Side-chain swaps in an antibody Fv against a SUI1 domain-containing protein

The starting design is an antibody Fv that sits against a SUI1 domain-containing protein, using loops from both its heavy chain (HC) and its light chain (LC). All structures and outcomes here are computed predictions, untested by experiment.

Target sequence: MSKKKNTSGIVYSTDPNFSFEREHRESAVTLPPAEQPLKVKLDTKKRAGKVVTLIDGFIGKDEDLEKLGKELKTKCGTGGSVKDGQVLIQGDYKDKIVKWLQDWGYKPALK

Starting design: VH: QVQLQESGPGLVKPSETLSLTCTVSGPSVSSTAWHWVRQAPGKGLEWLGVIFDKGDGDYNTPFTSRLTISVDTSKNQFSLKLSSVTAADTAVYYCARSHRKIINHWGQGTLVTVSS VL: EIVLTQSPDFQSVTPKEKVTITCRASQSLYRYLHWYQQKPDQSPKLLIKHVDILQSGIPSRFSGSGSGTDFTLTINSLEAEDAATYYCQQNYDDVWTFGQGTKLEIK

Numbering runs sequentially along each chain, without an antibody scheme. Binder residues carry HC or LC.

From CDR-H3, HC Arg100 forms a salt bridge with target Asp62 and hydrogen bonds to the backbone of target Phe58 and Gly60, while HC Lys101 pairs with target Asp56. LC Tyr30, Arg31, Tyr32 and His50 cover a largely nonpolar patch around target Pro37 and Ile59. CDR-L3 meets target Lys39 and Lys41, and CDR-H2 lies near target Lys46, Lys83 and Asp84.

1. Swapping HC Arg100 to Leu and LC Asp94 to Gln is computed to be strongly unfavorable against the starting design. Leucine cannot supply arginine's charge or side-chain hydrogen bonds, and glutamine lacks the charge that pairs with target Lys41. The candidate has no reliable placement, so either loss is only a possible cause.

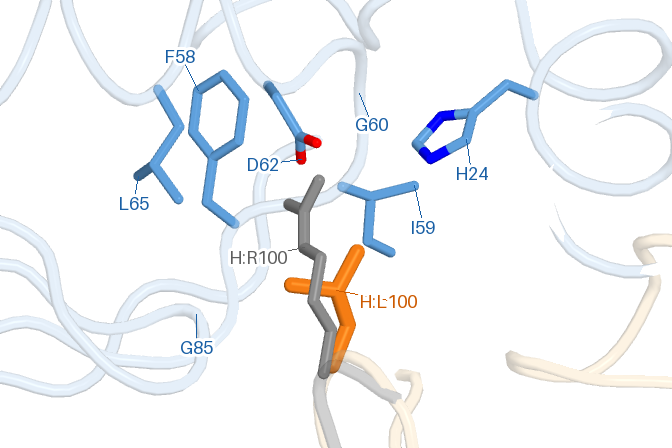
HC Arg100 to Leu, overlaid on the earlier pose near target Phe58, Gly60 and Asp62, with the old side chain gray, the new one orange and target residues blue. Here and below, any dashes link polar atoms that lie close in one sampled model; only those that persist from model to model count as bonds in the text.

2. HC Arg100 to Asn with LC Tyr92 to Ser is computed to be unfavorable relative to the start. Asparagine is polar but neutral, and probably too short to replace arginine. Serine removes the ring that rests on target Lys39. How this candidate would dock is uncertain.

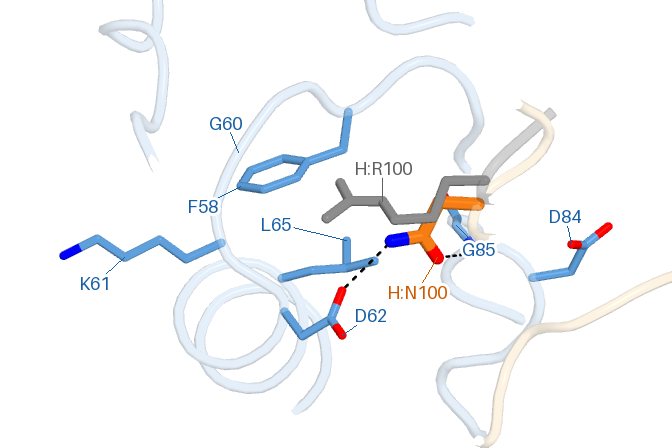
HC Arg100 to Asn beside target Phe58, Gly60 and Asp62.

3. HC Phe52 to Asp with HC Lys54 to Asp is computed to be favorable, and both swaps carry forward into the best design so far. At HC position 54, a lysine that grazes target Lys83 becomes an aspartate that forms a salt bridge with it. The Fv shifts, giving up the packing of HC Phe52 on target Asp84 and a hydrogen bond from HC Ser31 to target Gly85. Better charge matching plausibly outweighs these losses, though neither swap is tested alone.

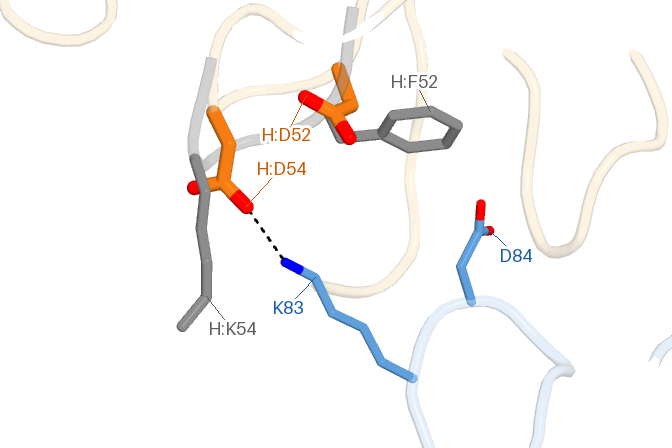
HC Phe52 to Asp and HC Lys54 to Asp, with target Lys83 and Asp84.

4. Against this new best, HC Arg100 to Gly with LC Arg31 to Ser is computed to be very unfavorable. Glycine deletes the side chain that reaches target Asp62, and serine is much shorter than the arginine lying across target Leu31, Pro37 and Ile59. Weakening both places may explain why no dependable pose emerges.

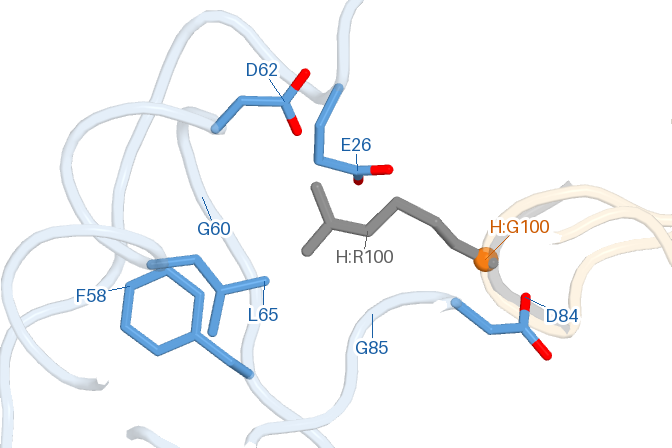
HC Arg100 to Gly, overlaid on the earlier pose near target Asp62, Asp84 and Gly85.

5. LC Tyr32 to Gln with LC Tyr92 to Asp is computed to be roughly neutral, and neither is kept. Glutamine loses the tyrosine's packing and its hydrogen bond to the backbone of target Pro37. LC Asp92, however, keeps the backbone hydrogen bond to target Lys39 and adds a salt bridge there. As the pose shifts, HC Asp56 pairs with target Lys83, and LC Tyr30 reaches target Lys39 and Lys107. Gains and losses seem to cancel.

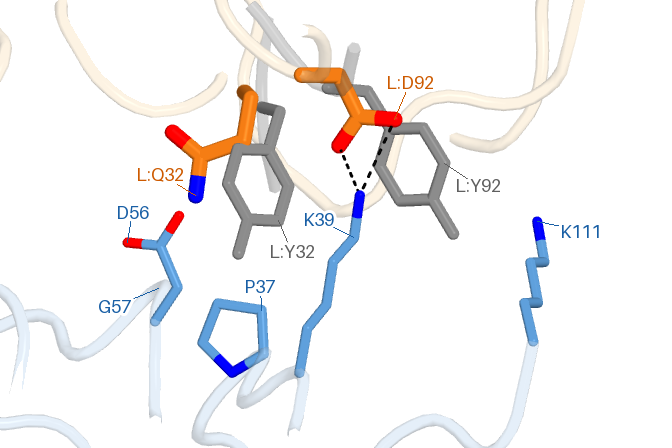
LC Tyr32 to Gln and LC Tyr92 to Asp around target Pro37, Lys39 and Gly57.

6. Combining LC Arg31 to Ser with LC His50 to Gln is computed to be highly unfavorable. Both original residues lean on target Ile59, so the pair may leave that hydrophobic side chain poorly covered. The new contacts cannot be read with confidence.

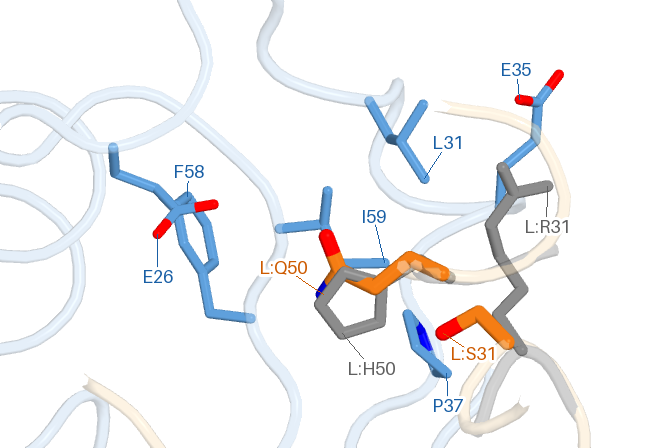
LC Arg31 to Ser and LC His50 to Gln, overlaid on the earlier pose by target Leu31, Pro37 and Ile59.

7. This candidate swaps HC Val29 to Leu and LC Tyr32 to Leu, and is computed to be strongly unfavorable. Leucine has neither the flat ring nor the hydroxyl that LC Tyr32 presents to target Pro37. HC Val29 makes no consistent target contact, but its swap could disturb CDR-H1 from within. The pose is unresolved, as is each swap's share of the loss.

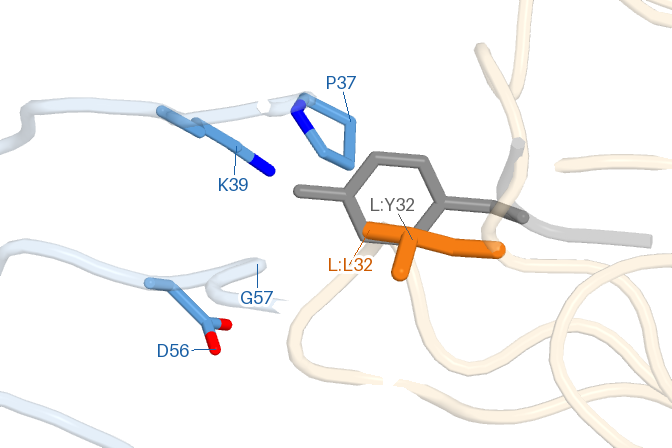
LC Tyr32 to Leu near target Pro37, Lys39 and Gly57.

8. HC Gly57 to Thr is computed to be strongly favorable and joins the best design so far. Its own contacts do not explain this: glycine only brushes target Lys46, and threonine only brushes target Lys45. But the pose moves, HC Asp52 and Asp54 gain salt bridges with target Lys46, and HC Asp53 settles against target Lys83. Threonine restricts the backbone more than glycine does, so it may hold the acidic loop in a more useful shape.

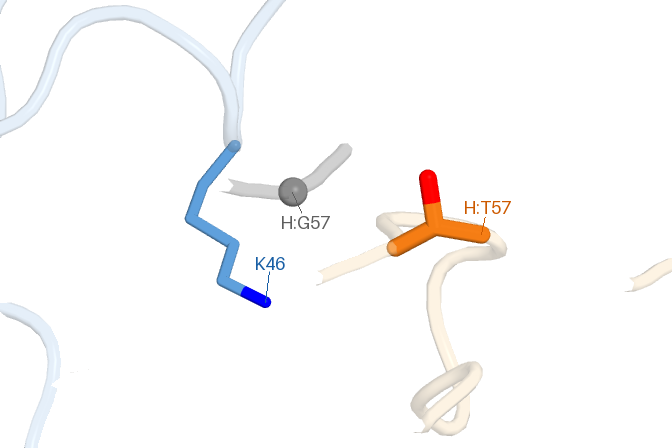
HC Gly57 to Thr next to target Lys46.

9. HC Asp53 to Ser with HC Lys101 to Arg is computed to be unfavorable by a wide margin. Serine trades a salt bridge with target Lys83 for a hydrogen bond to target Asp84. Arginine keeps the pairing with target Asp56 and adds contact with target Gln86. In the shifted pose, though, HC Arg100 loses its backbone hydrogen bond to target Asp84, and HC Asp56 leaves target Lys45. The cost may lie partly with these neighbors.

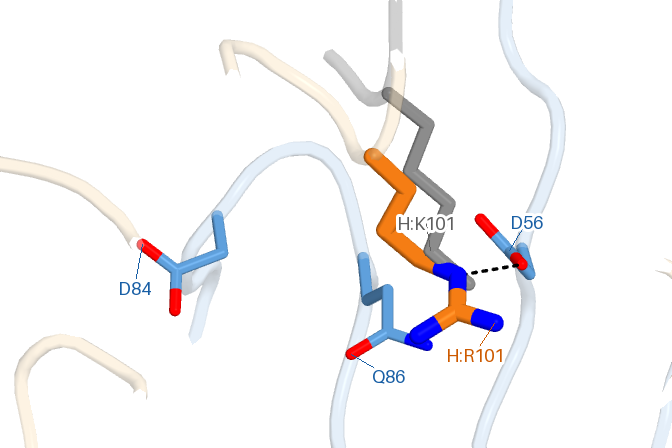
HC Lys101 to Arg among target Asp56, Asp84 and Gln86.

10. Together, HC His99 to Ser and LC Tyr32 to Gln are computed to be very unfavorable. The histidine hardly meets target Asp84, whereas the tyrosine nestles against target Pro37 and Lys39. No trustworthy pose results. The same glutamine is tolerated in candidate 5, perhaps because LC Asp92 compensates there, although the histidine may also matter to loop shape.

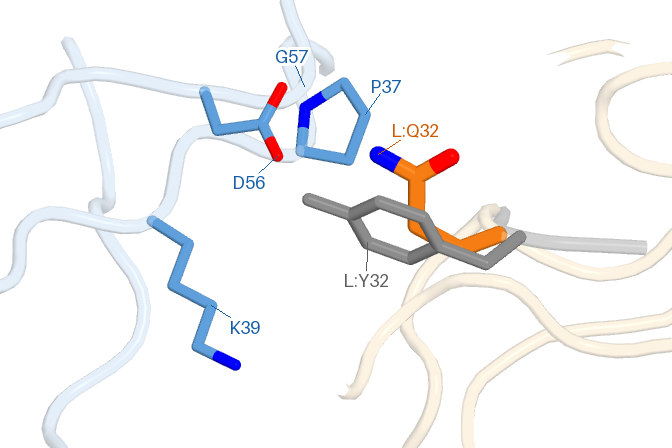
LC Tyr32 to Gln with target Pro37, Lys39 and Gly57.

11. On its own, LC Arg31 to Lys is computed to be strongly unfavorable. Lysine keeps the charge and the contact with target Pro37, but no longer covers target Leu31 or Ile59. The Fv moves, LC Tyr32 loses its packing on target Pro37, and HC Asp52 and Asp54 lose their salt bridges to target Lys46. A new pairing of HC Asp58 with target Lys45 does not make up the difference. Arginine's length and broad, flat tip appear to matter beyond its charge.

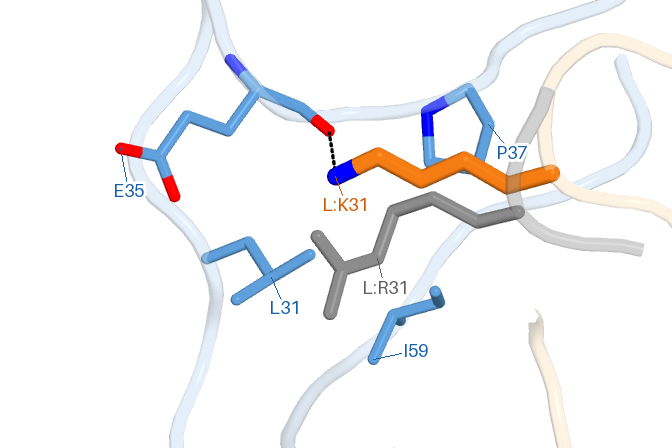
LC Arg31 to Lys beside target Leu31, Pro37 and Ile59.

12. Swapping HC Lys101 to Arg and HC Asn104 to Asp is computed to be highly unfavorable. The lysine pairs with target Asp56, while the asparagine by now has no lasting target contact. The candidate cannot be placed reliably. Together with candidate 9, this suggests that arginine fits poorly here, though neither isolates it.

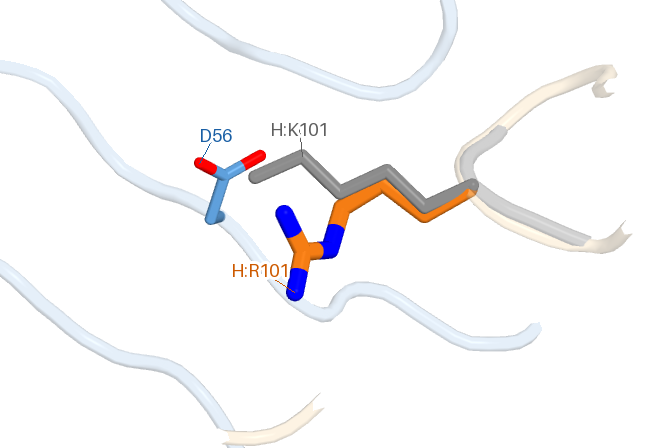
HC Lys101 to Arg, overlaid on the earlier pose beside target Asp56.

13. LC Tyr32 to Leu with LC Tyr92 to Arg is computed to be very unfavorable. Both rings flanking target Lys39 are removed, and arginine would bring positive charge near target Lys39 and Lys111. Lost packing and repulsion are reasonable inferences, with no clear pose to check them against.

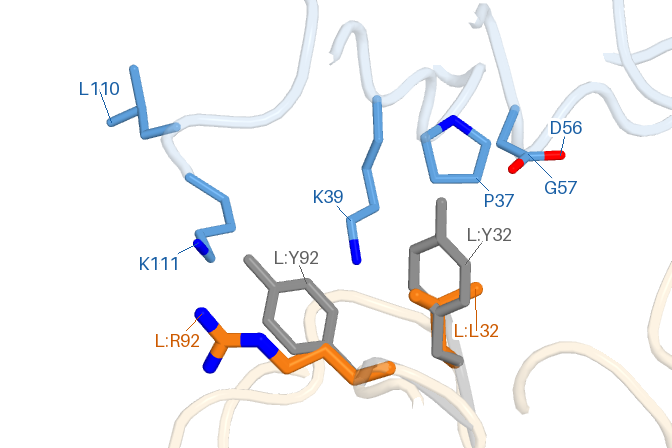
LC Tyr32 to Leu and LC Tyr92 to Arg, overlaid on the earlier pose near target Pro37, Lys39 and Lys111.

14. HC Asp53 to Thr with LC Tyr30 to Leu is computed to be favorable, and both swaps are kept. Threonine gives up the salt bridge with target Lys83 but removes a negative charge close to target Asp84. In the adjusted pose, leucine rests on target Pro37, whereas the tyrosine lay against target Ala109. Reduced repulsion, a better nonpolar fit or both could account for the gain.

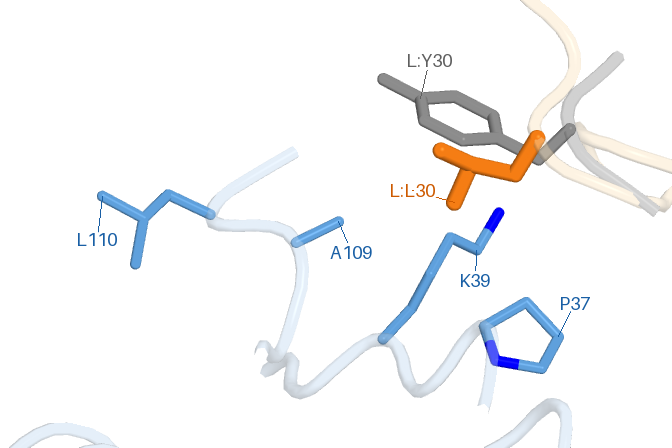
LC Tyr30 to Leu near target Pro37 and Ala109.

15. LC Leu30 to Ile is computed to make little difference, so leucine stays. Either isomer sits against target Pro37, suggesting some freedom in side-chain shape. LC Arg31 loses its contact with target Ile59 at no evident cost.

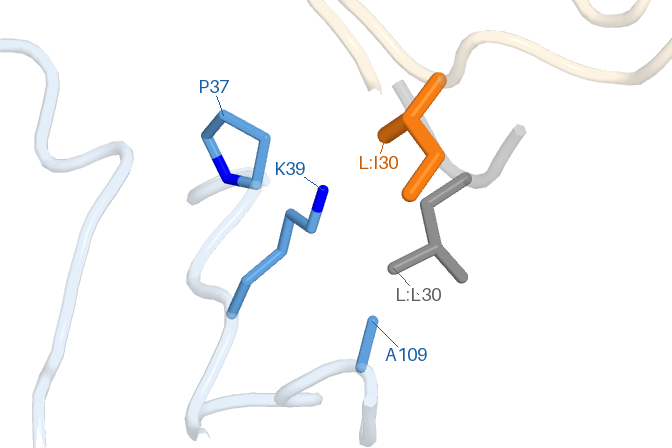
LC Leu30 to Ile with target Pro37, Lys39 and Ala109.

16. HC Arg100 to Ser with LC Tyr32 to Trp is computed to be strongly unfavorable. Serine holds target Asp84 through its backbone but loses target Phe58, Gly60 and Asp62. Tryptophan lies on target Lys39, Asp56 and Gly57 without the hydrogen bond to target Pro37. The pose shifts, and HC Asp52 and Asp54 give up their lysine partners. New contacts, including HC Asp54 with target Arg47, apparently cannot compensate.

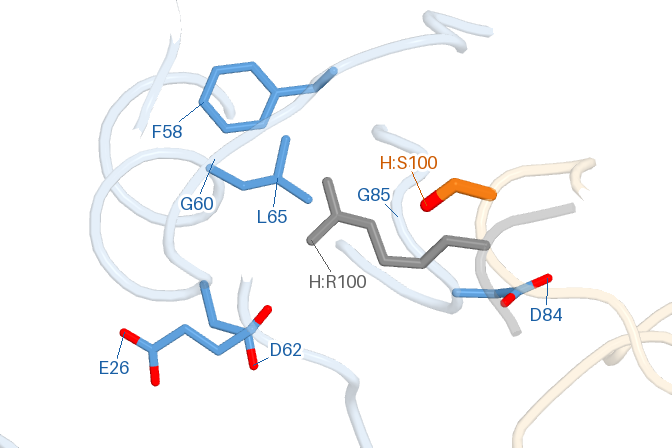
HC Arg100 to Ser among target Phe58, Gly60, Asp62 and Asp84.

The best design overall is candidate 14, computed to be far more favorable than the start, with a confidently predicted interface. It carries HC Phe52 to Asp, HC Asp53 to Thr, HC Lys54 to Asp, HC Gly57 to Thr and LC Tyr30 to Leu.

Final design: VH: QVQLQESGPGLVKPSETLSLTCTVSGPSVSSTAWHWVRQAPGKGLEWLGVIDTDGDTDYNTPFTSRLTISVDTSKNQFSLKLSSVTAADTAVYYCARSHRKIINHWGQGTLVTVSS VL: EIVLTQSPDFQSVTPKEKVTITCRASQSLLRYLHWYQQKPDQSPKLLIKHVDILQSGIPSRFSGSGSGTDFTLTINSLEAEDAATYYCQQNYDDVWTFGQGTKLEIK

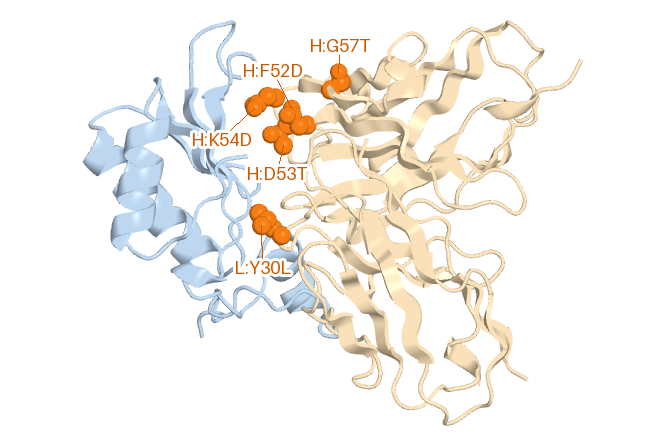
The whole final complex, with the target pale blue, the binder pale orange and side chains that differ from the start as orange spheres.

For this target, the predictions favor a basic CDR-H3 beside an acidic CDR-H2. HC Arg100 supplies the reach and hydrogen bond donors for target Asp62 and the nearby backbone, and HC Lys101 meets target Asp56. Aspartates at HC positions 52, 54 and 56 gather around target Lys46, with HC Asp54 also reaching target Lys83. Threonine is preferred to glycine at HC position 57, apparently as support for that loop.

On the light chain, the predictions favor broad coverage of the patch around target Pro37 and Ile59: leucine or isoleucine at position 30, arginine at 31, tyrosine at 32 and histidine at 50. LC Tyr92 and Asp94 engage target Lys39 and Lys41.

They argue against lysine at LC position 31, even though it preserves charge. On the less direct evidence of paired swaps, they also discourage shortening HC Arg100, putting arginine at HC position 101 and replacing LC Tyr32, whose loss is tolerated only as glutamine alongside LC Asp92.